Side-chain swaps in a minibinder against a UspA domain-containing protein

The binder covers a surface near the C-terminus of its target, a UspA domain-containing protein, where an exposed strand lies beside a short helix and neighbouring loops. In the starting design, an 82-residue minibinder, strand 4 pairs with that target strand through backbone hydrogen bonds, while helix 2 rests against the target helix and the stretch preceding it.

Target sequence: MYGAILVPTDGSDSSTAAVEQAVAIAEGDAATVHFLHVIDVSTEMSAGASGSIAPQLTETLEDEAESALDEATSRAERAGVSHERVTREGDPHEVIAEYTAENGIDIVVMGASGQSGVKERLLGSTTDRVVRSVDTSVLIARP

Starting binder sequence: MRIRIIFTAYEGYEYLMKRIYNEFKLKLPQYRIIKLRDQVIVYIEAKNYDEALEKINEVLEVYEGLGIPDEAPKWVIIIVKP

Structure prediction before any mutation:
Amino acid sequence: MYGAILVPTDGSDSSTAAVEQAVAIAEGDAATVHFLHVIDVSTEMSAGASGSIAPQLTETLEDEAESALDEATSRAERAGVSHERVTREGDPHEVIAEYTAENGIDIVVMGASGQSGVKERLLGSTTDRVVRSVDTSVLIARP
Amino acid sequence: MRIRIIFTAYEGYEYLMKRIYNEFKLKLPQYRIIKLRDQVIVYIEAKNYDEALEKINEVLEVYEGLGIPDEAPKWVIIIVKP
């Protein structure tokens, strides 16, 4: 029985599968789903050095976070599932592990990454690092 | 470390669970496998995460060999930490 479920959410097909699973679990357990979008500043850094470009990049990253979270929260709303939307900046696996420890998360639900599953790497680097770094159970979903 | 791989049928595809179960029993006799109406569950024990990945891949390779369309059943992996 889970009271708090964390779903790292980036809008990809993999994270959409994770959202679906988390919402289904929460329906059964009356759990709250935390949809977390992590802005990975090391990957999203602008190539330019201009200060005027930095404000446009920040707005773009915030719009992308909202888009990913809107899709996830829409699914939870349709299912009548309690949820929270959260945005953080940092290294995804470190942010996920920190959030998990600080917010009483009972299970982390993530998507597997990989094009064909069995013949390629089963888990993406972020998912692999999360499984190694959290103390909770982890559910890995694939559509 | 305990792992469960759960294959769940969408509505109307429950008949595939018997096919999956029979193939798993034939090719993966070392694992405990349970069939429910709309699910097949494979139980895996592993000493560490690298061994867990090896065993998970073994199961998923047998599943992929069945050639079942991606939209029919879905699967999840649960890694249970003590």

All structures and outcomes here are computed, so statements about binding describe predicted interface quality, untested by experiment. Each trial makes one or two swaps in the parent sequence, meaning the best design so far, and is compared with it.

Trial 1. Swapping V76N and V80H together is predicted to leave binding about the same. On binder strand 4, V76 packs against target Q21, L139 and A141, whereas N76 makes only a hydrogen bond to Q21. H80 hydrogen-bonds to target S137, which V80 only grazes. The new polar contacts may offset the lost packing, and neither swap is kept.

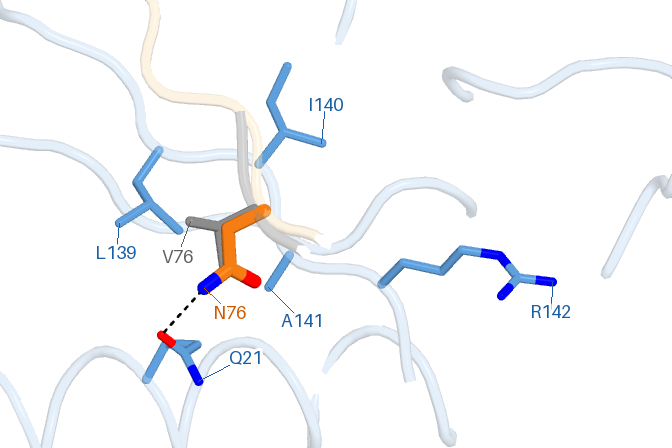
V76N beside target Q21, L139 and A141, with the old side chain gray, the new one orange and target residues blue. Only one of the repeated predictions is pictured each time, with dashes for its possible hydrogen bonds; the text counts only contacts that most of the models share.

Trial 2. I77W with V80S is predicted to impair binding. W77 keeps the strand's backbone hydrogen bond to target I140 and adds packing on L123 and I140, while S80 hydrogen-bonds to target S137. However, binder W75 loses its backbone bond to target R142, and binder K81 leaves target T136. The pair may unsettle both ends of the strand, and it is dropped.

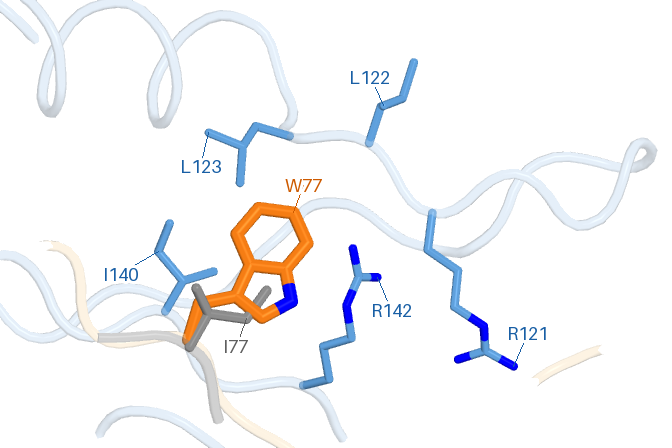
I77W with target L122, L123, I140 and R142.

Trial 3. For D50L, the prediction is impaired binding. D50, on binder helix 2, forms a salt bridge with target R132; leucine has no charge to offer and finds no lasting contact. The backbone bond between binder W75 and target R142 also disappears. Losing the charge pair is the likeliest cause, and D50 stays.

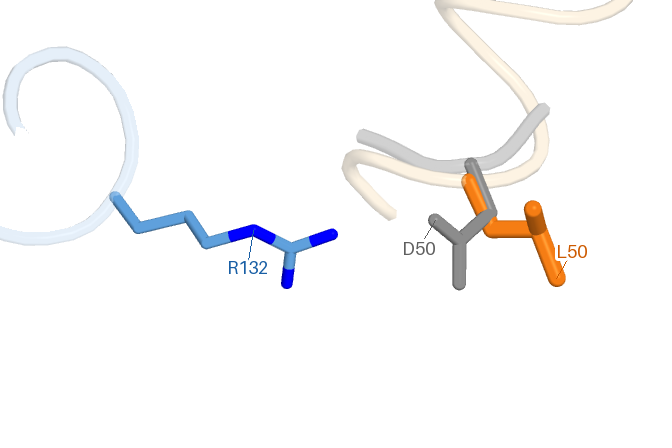
D50L next to target R132.

Trial 4. N57Y is predicted to improve binding. The short asparagine on helix 2 hardly reaches target L122, but tyrosine packs against it, probably giving this loop leucine a better nonpolar partner. Binder W75 also gains packing on L122, and the backbone of binder P73 gains a hydrogen bond to target R142. Y57 enters the parent sequence.

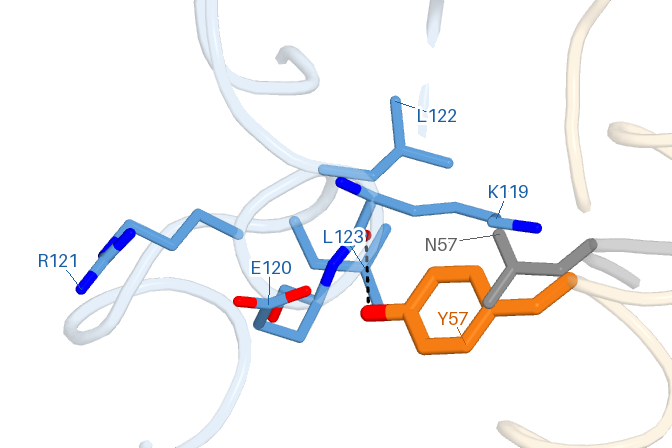
N57Y alongside target residues K119 through L123.

Trial 5. Combining E61Q and K74E makes no appreciable difference to predicted binding. Neither glutamate nor glutamine at binder position 61 holds a contact with the target. On strand 4, K74 brushes target E20 and Q21, and E74 forms a hydrogen bond to Q21. That extra bond brings no evident benefit, so the parent sequence is unchanged.

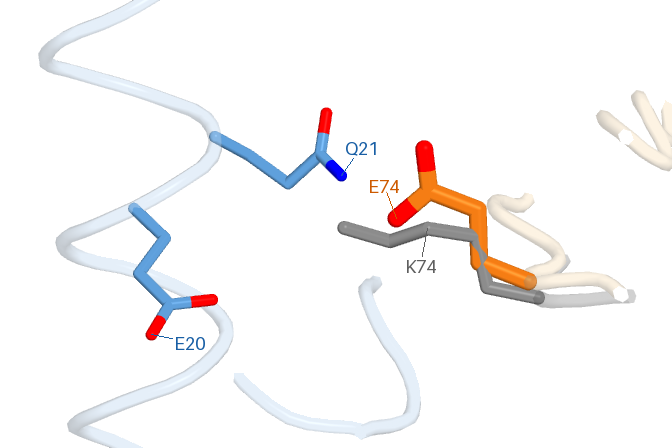
K74E near target E20 and Q21.

Trial 6. Together, E64H and K81L are expected to impair binding. Binder position 64 trades a faint contact with target Q115 for packing on S116. In the binder's terminal loop, K81 hydrogen-bonds to the backbone of target V131 and V134 and packs against V131, D135 and T136, whereas L81 merely skims S137. That loss looks important, though this pair alone cannot assign the blame. Both swaps are discarded.

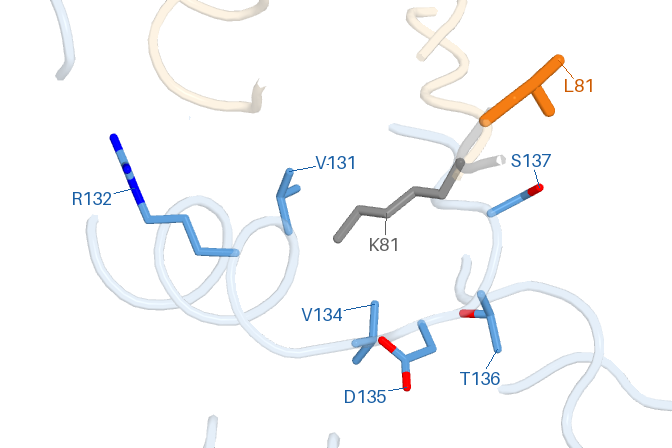
K81L with target V131, V134, D135, T136 and S137.

Trial 7. K81I on its own is predicted to impair binding. Like leucine, isoleucine gives up the lysine's contacts and only grazes target S137. Binder P73 and W75 also lose their hydrogen bonds to target R142, and binder V76 leaves target Q21. A purely nonpolar side chain seems poorly suited to the exposed backbone where the target helix ends. K81 remains.

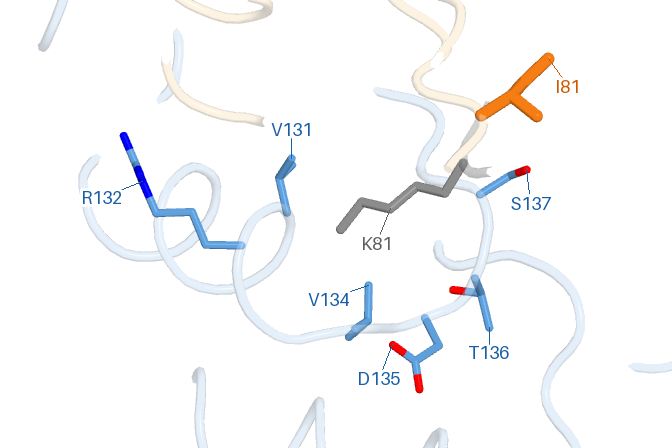
K81I with target V131, V134, D135, T136 and S137.

Trial 8. Y49K with E61V is predicted to improve binding greatly. On helix 2, Y49 hydrogen-bonds to target D128 and packs against D128, V131 and R132. K49 keeps the R132 packing, bonds to the backbone of target V134 and forms a salt bridge with D135. A positive charge generally suits the C-terminal end of a helix, where carbonyl groups lie exposed. V61 packs against target K119, where E61 has no stable partner.

Nearby, binder L53 gains target V131 and R132, and binder Y57 gains target L123, although binder W75, V76 and K81 each shed a contact. The gain belongs to the pair, and both swaps are carried forward.

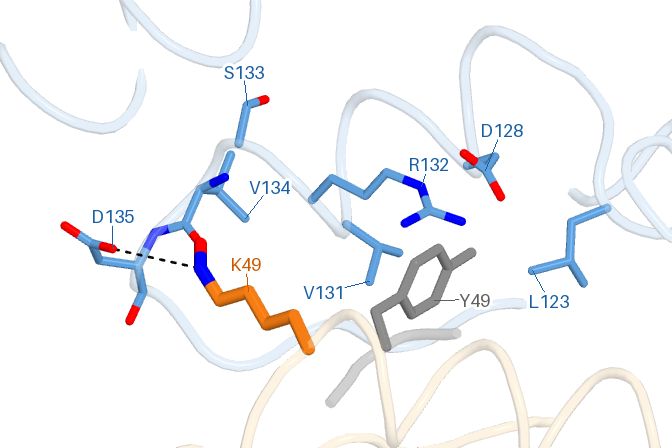
Y49K among target D128, V131, R132, V134 and D135.

Trial 9. With W75Y and I79W, predicted binding is severely impaired. Binder W75 packs against target A112, L123 and R142 and pairs with the R142 backbone; Y75 keeps only the R142 packing. W79 retains the isoleucine's contacts with target V131 and V138 and adds a backbone hydrogen bond to S137, but binder P73 loses its bond to R142. Either lost packing at 75 or added bulk at 79 could be responsible, and neither swap is kept.

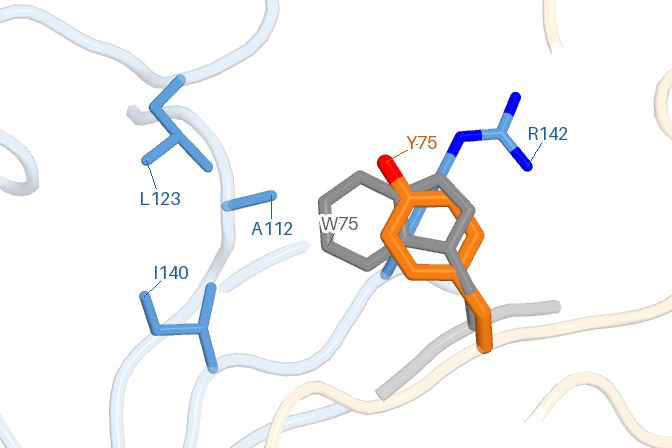
W75Y beside target A112, L123, I140 and R142.

Trial 10. K49V is predicted to impair binding sharply. Valine packs against target V131 but gives up the R132 packing, the V134 backbone bond and the D135 salt bridge. The binder shifts, rearranging its contacts around target R142 and pairing its own E54 with target R132. This single swap suggests that the lysine's reach and charge matter, and K49 is retained.

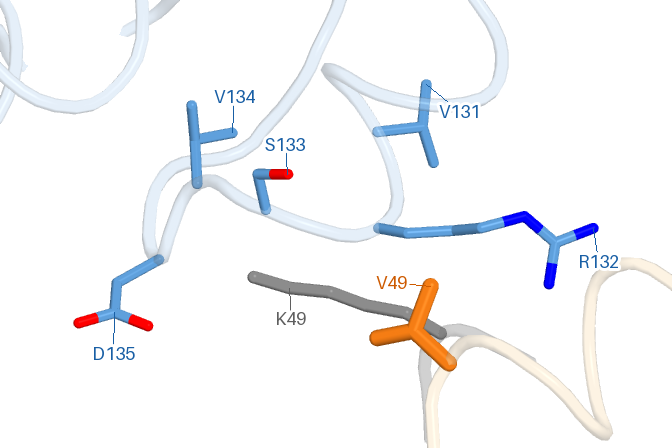
K49V alongside target residues V131 through D135.

Trial 11. The pair P73V and V76I improves predicted binding. Both sit on binder strand 4, where position 73 keeps its backbone hydrogen bond to target R142 and position 76 still packs against target L139 and A141. The contacts therefore do not explain the gain. Valine may favor strand geometry more than proline does, or isoleucine may fill the space better. Both join the parent sequence.

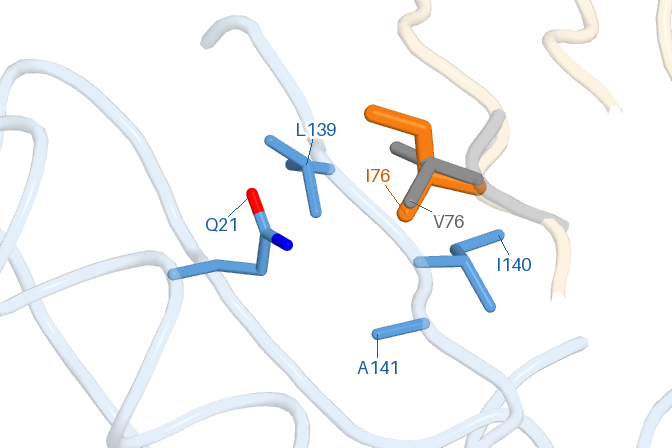
V76I with target Q21, L139 and A141.

Trial 12. L60V plus E64W is expected to impair binding heavily. Binder position 60 still touches target L122, but E64, which in this parent sequence forms a salt bridge with target R121, becomes a tryptophan that only brushes R121, L122 and R142. Binder D70 and V73 lose their links to target R142, and binder K74 leaves target P143. The missing charge pair plausibly contributes, and both swaps are dropped.

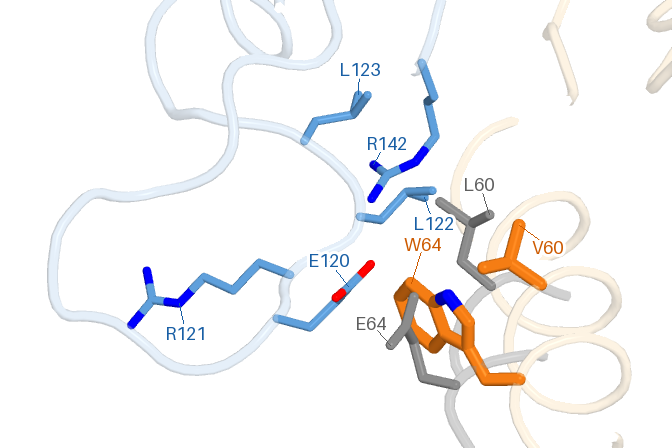
E64W and L60V near target R121, L122 and R142.

Trial 13. Introducing L53M and L60Y greatly impairs predicted binding. On helix 2, L53 packs against target V131 and R132, whereas M53 meets L123 and R132; position 60 stays on target L122. Binder Y57 exchanges its L123 packing and its hydrogen bond to target D128 for a bond to the L123 backbone, and binder V73 loses target R142. The new side chains may displace Y57, which lies between them. The parent sequence stands.

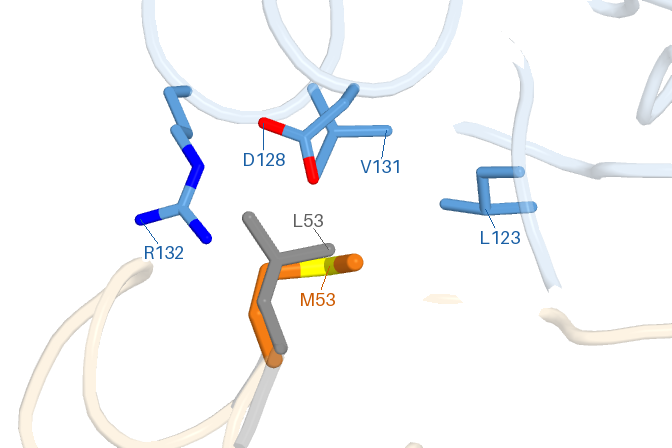
L53M among target L123, D128, V131 and R132.

Trial 14. K81T leaves predicted binding essentially unchanged. In this parent sequence, K81 packs against target T136 and bonds to S137 through its backbone, and threonine does both. Binder K49 loses its salt bridge to target D135 but gains bonds to the V131 and T136 backbone. With K49 now serving the end of the target helix, a lysine at 81 may matter less than before. The swap is not adopted.

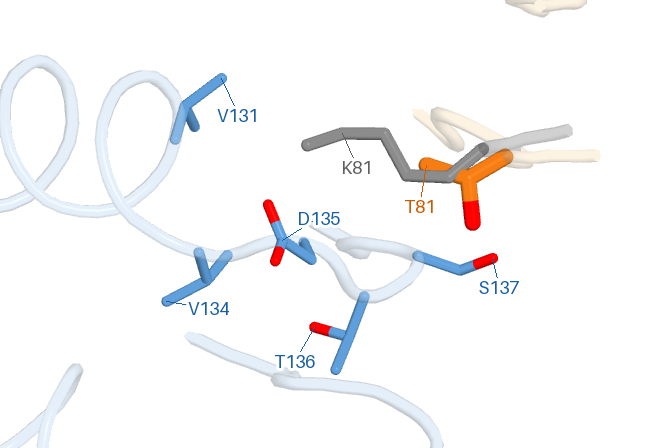
K81T beside target V131, D135, T136 and S137.

Trial 15. L53F is predicted to impair binding severely. Phenylalanine keeps the leucine's contacts with target V131 and R132 and adds L123 and D128. Yet binder Y57 loses its hydrogen bond to D128, and binder I79 loses packing on target V138. The ring appears to win its contacts at its neighbours' expense, so L53 stays.

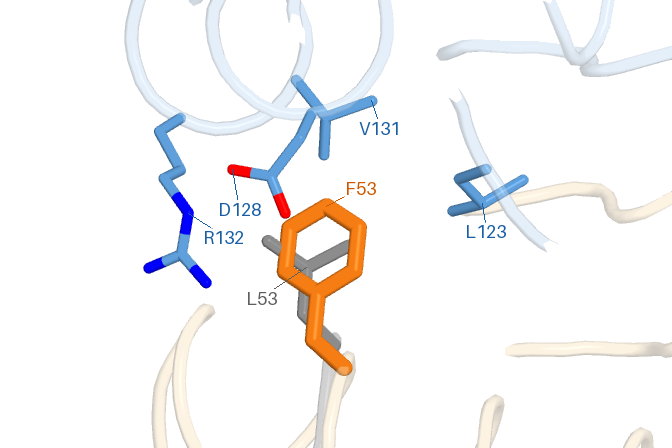
L53F among target L123, D128, V131 and R132.

Trial 16. After Y10K, binding is predicted to be much the same. Tyrosine and lysine in this binder loop both make only glancing contact with target P143, so there is probably little to gain or lose. The parent sequence keeps Y10.

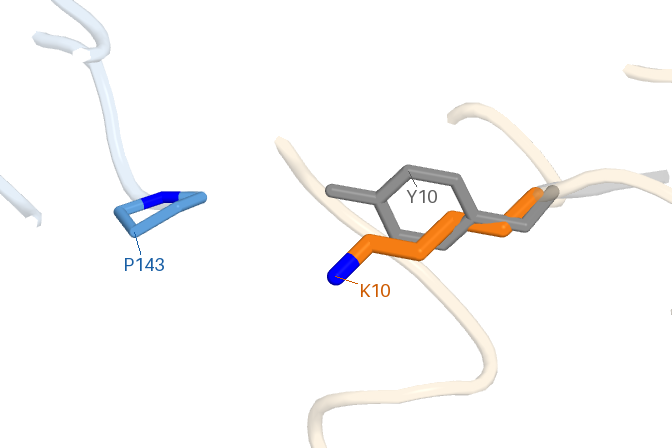
Y10K near target P143.

Trial 17. W75D has little effect on predicted binding. Aspartate gives up the packing on target A112, L123 and R142, along with the R142 backbone bond, and binder D70, V73 and K74 lose contacts too. The binder settles into a new position, however, with its I76 pairing with the R142 backbone and its E64 forming a salt bridge to R142. This rearrangement may compensate, but the swap is not carried forward.

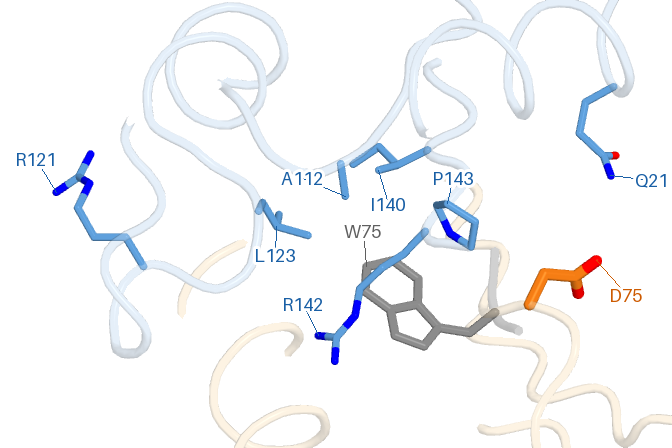
W75D with target Q21, A112, L123, R142 and P143.

Trial 18. I79M is predicted to be about neutral for binding. Methionine reproduces the isoleucine's packing on target V131 and V138 and preserves the backbone bond to V138. A flexible nonpolar chain of similar size seems to serve equally well on this part of strand 4, and I79 remains.

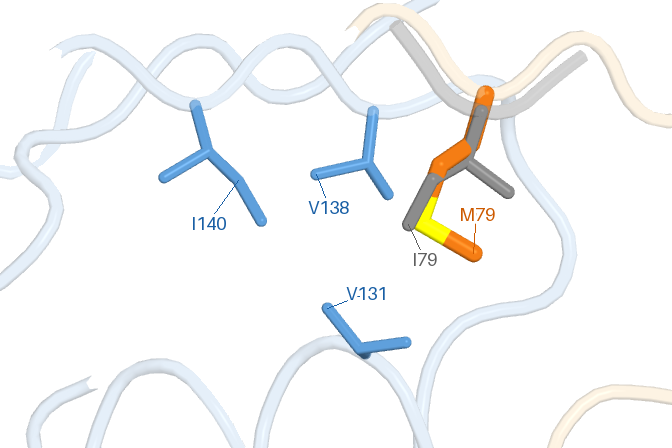
I79M beside target V131, V138 and I140.

Trial 19. For L53W, the prediction is greatly impaired binding. Tryptophan leaves target R132, spreads over L123, T127, D128 and V131, and hydrogen-bonds to D128. As with phenylalanine, binder Y57 loses its own D128 bond and binder I79 loses packing on target V138, which again suggests crowding. The swap is discarded.

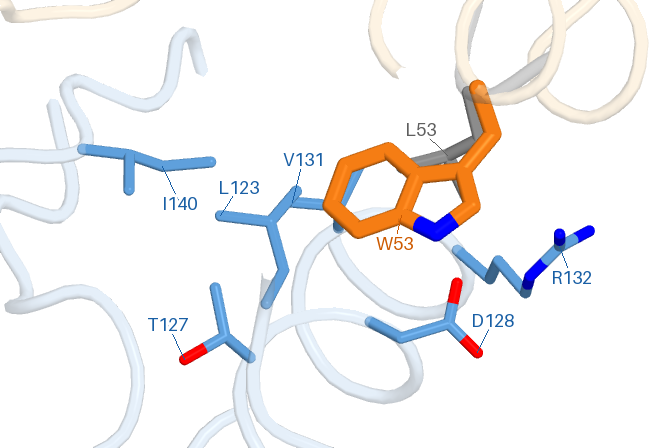
L53W among target L123, T127, D128, V131 and R132.

The best design in the series is the parent sequence from trial 11. It carries Y49K, N57Y, E61V, P73V and V76I, and is predicted to bind far better than the start.

Final binder sequence: MRIRIIFTAYEGYEYLMKRIYNEFKLKLPQYRIIKLRDQVIVYIEAKNKDEALEKIYEVLVVYEGLGIPDEAVKWIIIIVKP

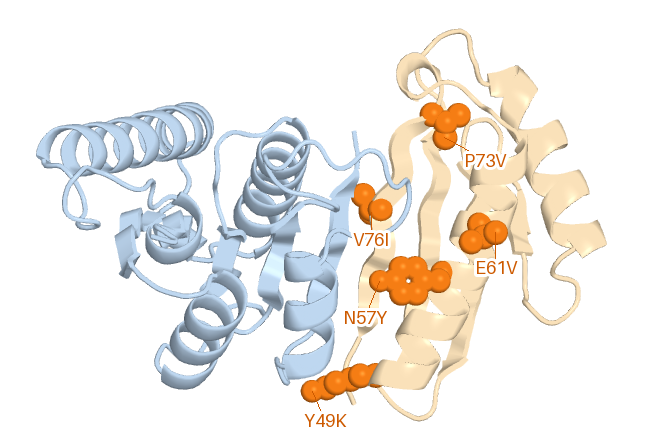
The whole final complex, with the target pale blue, the binder pale orange and side chains that differ from the start as orange spheres.

Against this target, the predictions favor a binder strand whose positions 75, 77 and 79 pair with the backbone of target R142, I140 and V138. Medium-sized nonpolar side chains at binder 76, 78 and 79 cover target A141, L139, V138 and V131, and V73 with I76 is favored as a pair. Binder W75 packs broadly, though a shifted arrangement can do without it.

On binder helix 2, the predictions favor lysine at 49 for the end of the target helix, leucine at 53 against target V131 and R132, and tyrosine at 57 to cover target L122 and L123 while bonding to D128. Binder L60 and V61 add nonpolar contact with L122, and binder D50 and E64 supply negative partners for target R132 and R121, although positions 60, 61 and 64 are only varied in pairs.

The swaps to avoid, by these predictions, are aromatic rings at binder 53 and aliphatic replacements for K49, D50 or K81, though threonine is tolerated at 81. Extra contacts from a larger side chain are not favored here when they cost neighbouring residues their hydrogen bonds and packing.